# Mutating a minibinder against an aminoacyl-tRNA synthetase anticodon-binding domain

Target, a class I aminoacyl-tRNA synthetase anticodon-binding domain-containing protein from a Candidatus Aminicenantes bacterium: MLPYVREELKNSGLWVDEFENKQRKWFSRLVGLLKQRNRRITDFTPRARPFLSDDYPMEEEAVSKYLKDERLKLLLPKLIQDFSECGDFTAEKVETIIRKRAEKEGVKAALFIHALRVIVLGMKVSPGIFEVLELIGRRKTIKRVQAYFEMQ

Starting binder, 90 residues: MKMSLEKAKKALKSFGLDESDVEKYGITEIESLFVLYLPNGDVDVEIWMRSRNSGFGLLSGDAEMPEKEFEEILKKFPELRPLIRVRKVR

The target site combines helical residues, including Y66, R99, I113, H114 and R117, with loops around K35–D43 and M123–G128. It is rich in positive charge but also offers nonpolar side chains and exposed backbone.

All structures and outcomes here come from computation, not from measured affinities. Each round mutates the parent, meaning the best design so far, and is judged against it.

## Round 1: E64Q

Binder E64, on strand 3, lies against target K108 and hydrogen-bonds to K108, A109 and A110. Replacing it with glutamine is predicted to be harmless, though no improvement, so the parent stays. Q64 loses only the bond to A110, suggesting that the charge is dispensable.

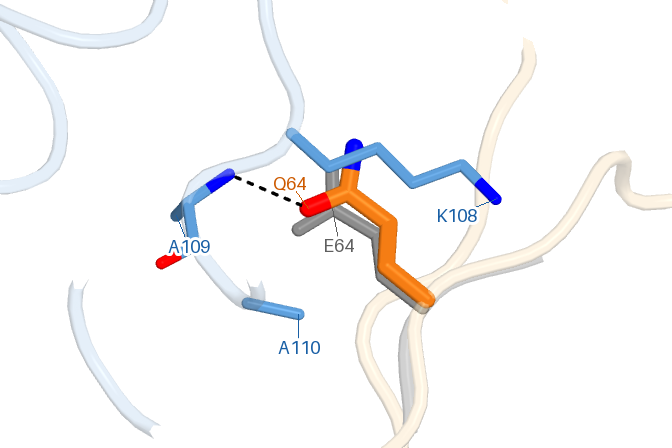
E64Q beside target K108, A109 and A110, with the old side chain gray, the new one orange and target residues blue. Here and below, any dashes link polar atoms that lie close in one sampled model; the text counts only contacts that most of the models share.

## Round 2: D21V and D62A

Binder D21, on helix 2, forms a salt bridge with target K124. Binder D62, on strand 3, pairs with target R117, touches I113 and hydrogen-bonds through its backbone to H114. The double mutant is a far poorer predicted binder and is discarded. It cannot be placed reliably on the target, and either lost charge pair, or lost packing, could be responsible.

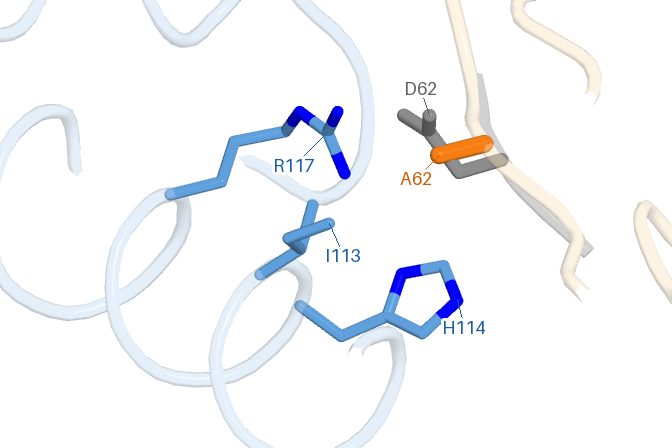
D62A with target I113, H114 and R117.

## Round 3: L17V

Binder L17 reaches from a loop to rest on target V125. Shortening it to valine is predicted to be harmful, and leucine stays. The variant's pose is uncertain, but valine may be too short to maintain this hydrophobic contact.

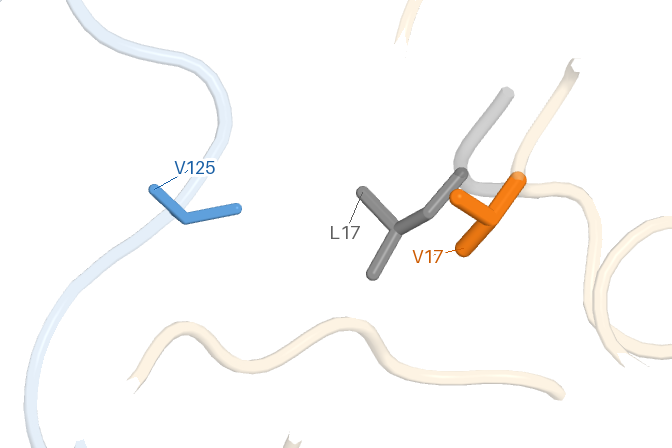
L17V next to target V125.

## Round 4: G55R and L58I

Both positions lie in a binder loop, where G55 grazes target L34, K35, Q36 and N38, and L58 brushes target P127. The pair is predicted to be very harmful and is dropped. No dependable pose emerges. Arginine may crowd an already positive surface, or the branched isoleucine may distort the loop.

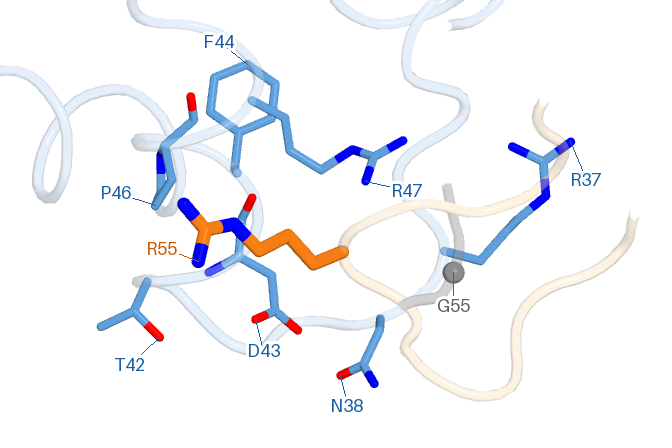
G55R laid onto the parent's pose, near target R37, N38, T42, D43 and R47.

## Round 5: D62A

This round changes only binder D62, the neighbor of target I113, H114 and R117. The result is a much poorer predicted binder, and the parent stands. With the binding mode again unresolved, D62A alone is enough to account for round 2. Alanine probably offers too little, having neither a charge for R117 nor much surface for I113.

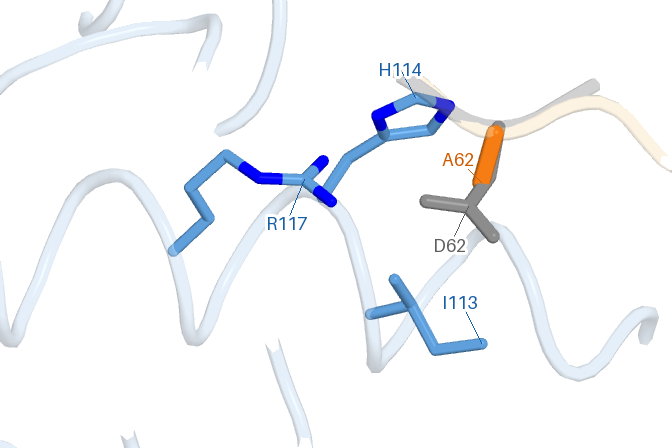
D62A among target I113, H114 and R117.

## Round 6: F56Y and D62F

Binder F56 sits in a loop against target L34 and R47, while binder D62 holds its salt bridge to target R117. Together the mutations are predicted to be helpful, and the variant becomes the parent.

Y56 hydrogen-bonds to target R47 and contacts M123 in place of L34. F62 keeps the backbone bond to target H114 and covers A110 as well as I113, though binder Y25 stops packing against target E59. Credit cannot be divided, but the R117 salt bridge is not essential in this combination, perhaps because nonpolar packing replaces it.

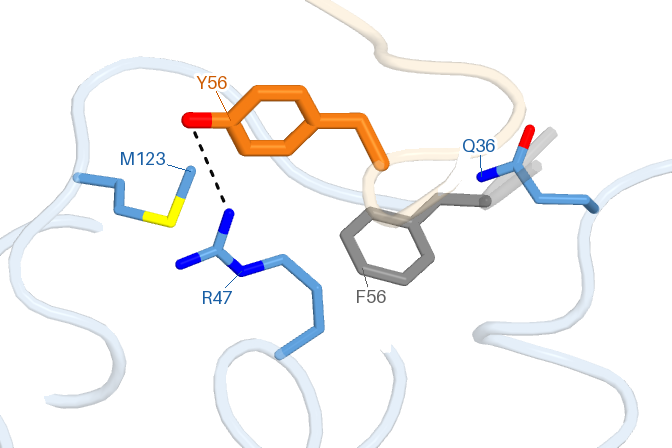
F56Y with target Q36, R47 and M123, the old binder laid onto the new pose.

## Round 7: S60F and F62Y

On strand 3, binder S60 pairs backbone to backbone with target S126, and binder F62 covers target A110 and I113. Enlarging both gives a far poorer predicted binder, which is set aside. Its placement is unreliable. A ring at 60 could obstruct the backbone pairing, or the new hydroxyl at 62 could suit its nonpolar surroundings badly.

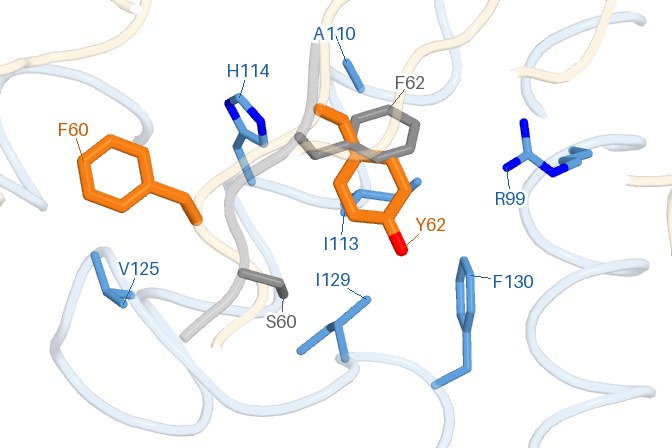
S60F and F62Y amid target A110, I113, H114, V125, I129 and F130.

## Round 8: N53E and E64I

Binder N53, in a loop, lightly touches target D43, and binder E64 bonds to target K108–A110. The prediction is that these mutations are strongly harmful, so neither is kept. There is no trustworthy pose to inspect. Isoleucine cannot make the side-chain hydrogen bonds that glutamate and glutamine can, while E53 might repel target D43.

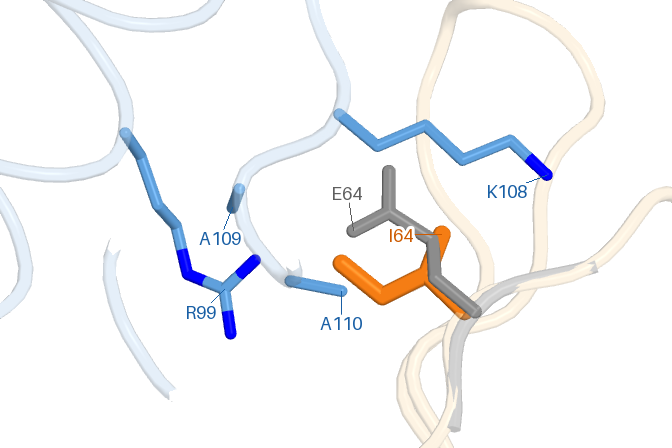
E64I laid onto the parent's pose, with target R99, K108, A109 and A110.

## Round 9: D21M and R50W

Binder D21 pairs with target K124, whereas binder R50, on strand 2, has no persistent partner. This variant is a poorer predicted binder and is not retained.

M21 touches K124 without a salt bridge, and W50 finds no lasting contact. Binder K24 also loses its bridge to target E61, and binder L59 its packing on target V125. Weakened charge pairing is a plausible cause, although R50W may contribute.

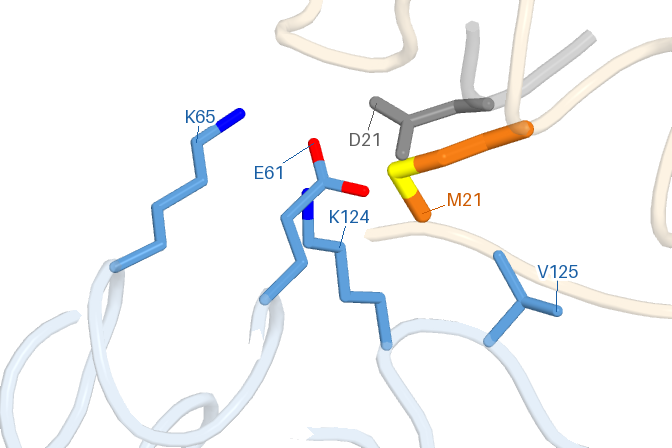
D21M near target E61, K65, K124 and V125.

## Round 10: G61T and V89Y

Binder G61, on strand 3, only skims target R117 and V125, and binder V89 lies in a loop without steady target contact. The combination yields a better predicted binder and is carried forward.

T61 lightly touches target H114, R117, K124 and V125, while Y89 gains no stable partner. Binder Y25 regains its packing on target E59, and binder S54 bonds to target T42. Threonine may fill space or steady the strand, but these contacts do not settle which mutation helps.

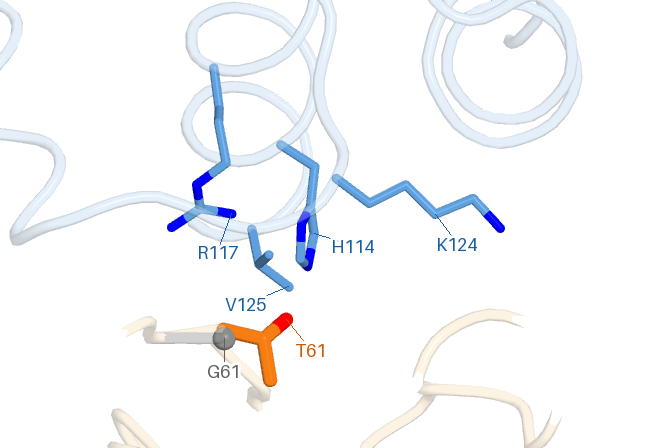
G61T with target H114, R117, K124 and V125.

## Round 11: G55D

Binder G55 now makes glancing contact with target D43 and R47. Aspartate here is predicted to be harmful, so glycine remains. D55 presses against the like-charged D43, and the contacts just gained by binder Y25 and S54 disappear. Repulsion may contribute, but since the arginine variant also fared badly, the loop may simply need glycine's small size or flexibility.

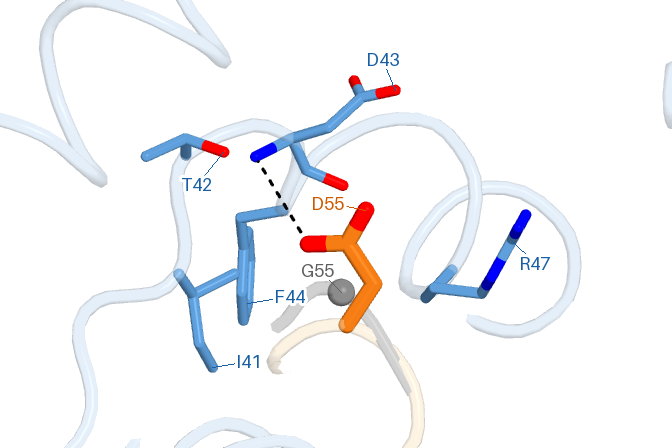
G55D beside target I41, T42, D43, F44 and R47.

## Round 12: E31D

Binder E31, on strand 1, forms a salt bridge with target R37. The shorter acid is predicted to be harmless but brings no gain, leaving the parent unchanged. D31 has no steady target contact, so this bridge appears to contribute little.

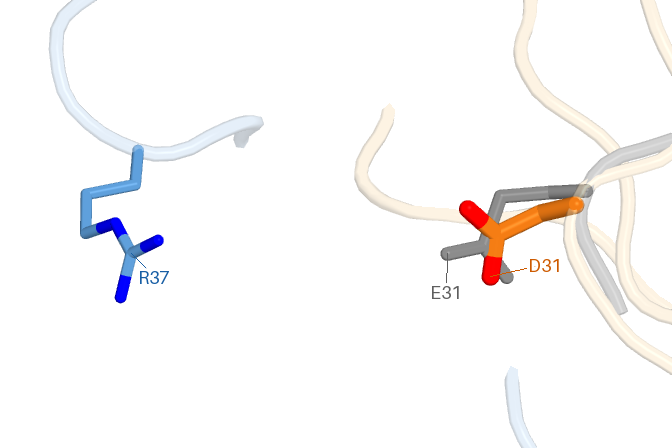
E31D and target R37.

## Round 13: Y25W

Binder Y25, on helix 2, nestles against target E59, M123, K124 and V125, hydrogen-bonding to E59 and the K124 backbone. Tryptophan makes a much poorer predicted binder and is rejected.

W25 keeps only the packing with M123 and V125, and binder D21, K24 and W48 each lose a contact. The site seems to need tyrosine's shape and hydroxyl, which a larger ring cannot replace.

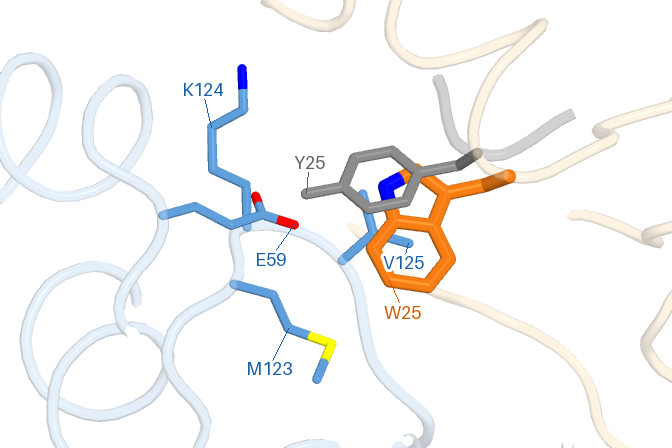
Y25W against target E59, M123, K124 and V125.

## Round 14: T61Y

Binder T61 is just within reach of target H114, R117, K124 and V125. The mutation to tyrosine is predicted to be helpful, giving a new parent.

Y61 fits against target Y66, H114 and V125 and hydrogen-bonds to Y66. Binder Y56 also gains a backbone bond to target Q36. The ring probably fills space that threonine leaves open, with its hydroxyl finding a polar partner beyond.

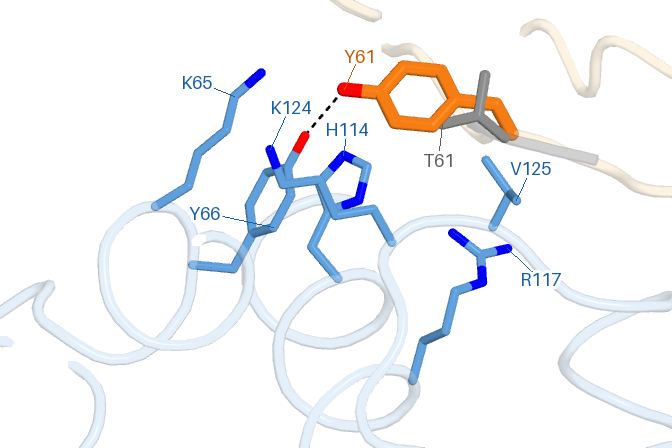
T61Y among target K65, Y66, H114, R117, K124 and V125.

## Round 15: D44S

Binder D44, on strand 2, forms a salt bridge with target R99. Serine is predicted to be harmless, with no advantage, and is not adopted.

S44 hydrogen-bonds to R99, and binder E64 takes over the salt bridge. This may offset both the missing charge and the contacts lost by binder K24, Y25 and Y56.

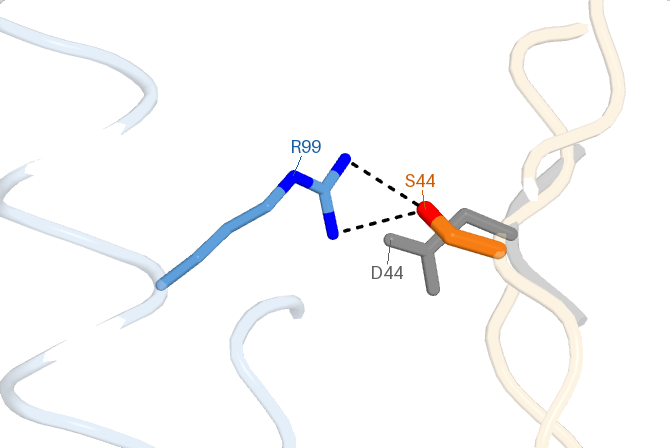
D44S facing target R99.

## Round 16: E31D and R50L

In this parent, binder E31 has no lasting target contact, and binder R50 lies near the like-charged target R37. Mutating both produces a poorer predicted binder, so the parent holds.

D31 pairs with target R37, L50 grazes target R39, and binder R90 gains a bridge to target E95. However, binder Y56 loses its contacts with target Q36 and M123. E31D was neutral in an earlier parent, so suspicion falls on R50L, which may disturb the following loop despite relieving repulsion.

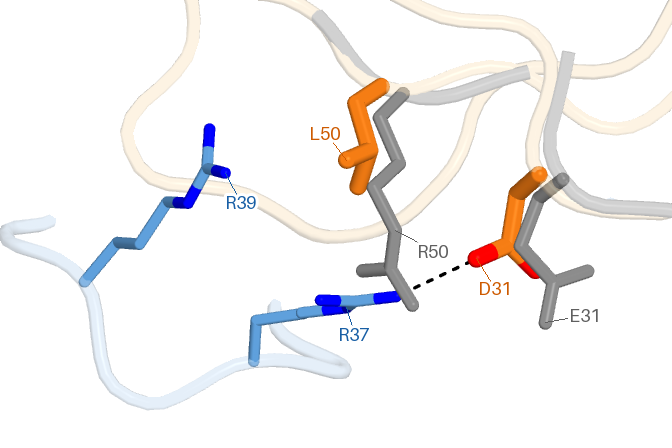
R50L and E31D with target R37 and R39.

## Round 17: D18Y and Y61L

Binder D18, in a loop, forms a salt bridge with target K65, and binder Y61 engages target Y66, H114 and V125. These mutations are predicted to be very harmful and are left behind.

Y18 only brushes K65, L61 keeps just V125, and binder E64 loses its backbone bond to target K108. The lost charge pair and the lost aromatic contacts could both matter.

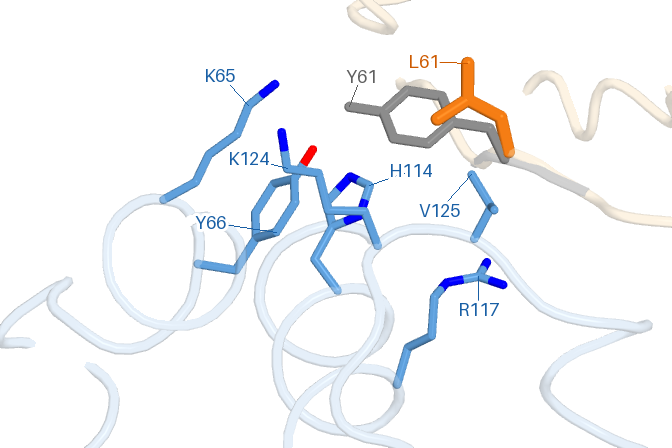
Y61L near target K65, Y66, H114, R117, K124 and V125.

## Round 18: S60Y and E64Y

Binder S60 hydrogen-bonds to the backbone of target S126 and P127, and binder E64 to target K108–A110. With tyrosine at both positions, the design is a far poorer predicted binder and is not kept. No reliable complex is obtained. As in rounds 7 and 8, bulk may disrupt close backbone contacts, though neither mutation is isolated.

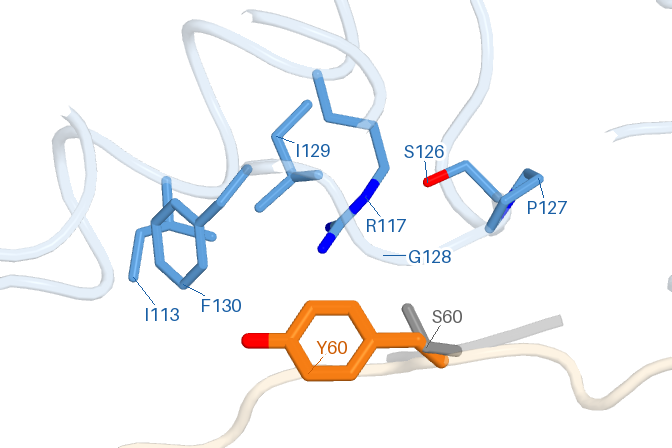
S60Y with target I113, R117, S126, P127, G128, I129 and F130.

## The final design

The best design comes from round 14 and carries F56Y, G61Y, D62F and V89Y. It is a far better predicted binder than the start, with a confidently modelled interface.

Final sequence: MKMSLEKAKKALKSFGLDESDVEKYGITEIESLFVLYLPNGDVDVEIWMRSRNSGYGLLSYFAEMPEKEFEEILKKFPELRPLIRVRKYR

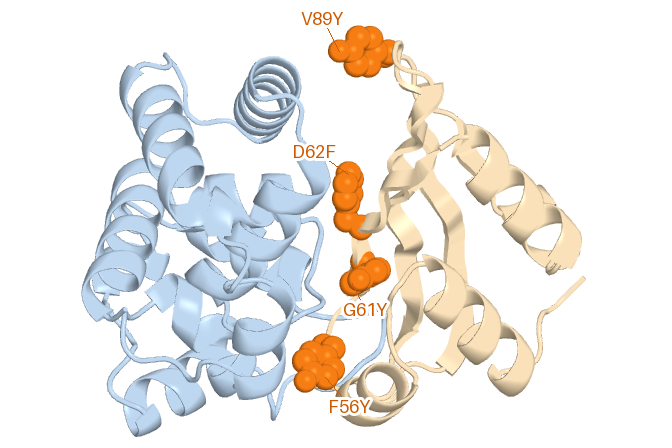
The final complex, with the target pale blue, the binder pale orange and side chains that differ from the start as orange spheres.

## What the target wants

The predictions favor a binder strand that pairs with target S126 through S60 and carries aromatic side chains at 61 and 62. Binder Y61 meets target Y66, H114 and V125, while binder F62 covers target A110 and I113. The target's M123–V125 stretch favors tyrosine at binder position 25 and leucine at 17. Binder Y56 contacts target R47 and M123, although its benefit, like that of F62, is never tested alone.

Charge requirements look looser at binder positions 31, 44 and 64, where aspartate, serine and glutamine, respectively, are tolerated. The bridges from binder D18 to target K65 and from binder D21 to target K124 seem worth keeping, on evidence from double mutants only.

On the binder, the predictions argue against valine at 17, tryptophan at 25, aspartate at 55 and alanine at 62. Less certainly, they also disfavor arginine at 55, replacing R50 with a hydrophobic residue, leucine at 61, rings at 60, and isoleucine or tyrosine at 64.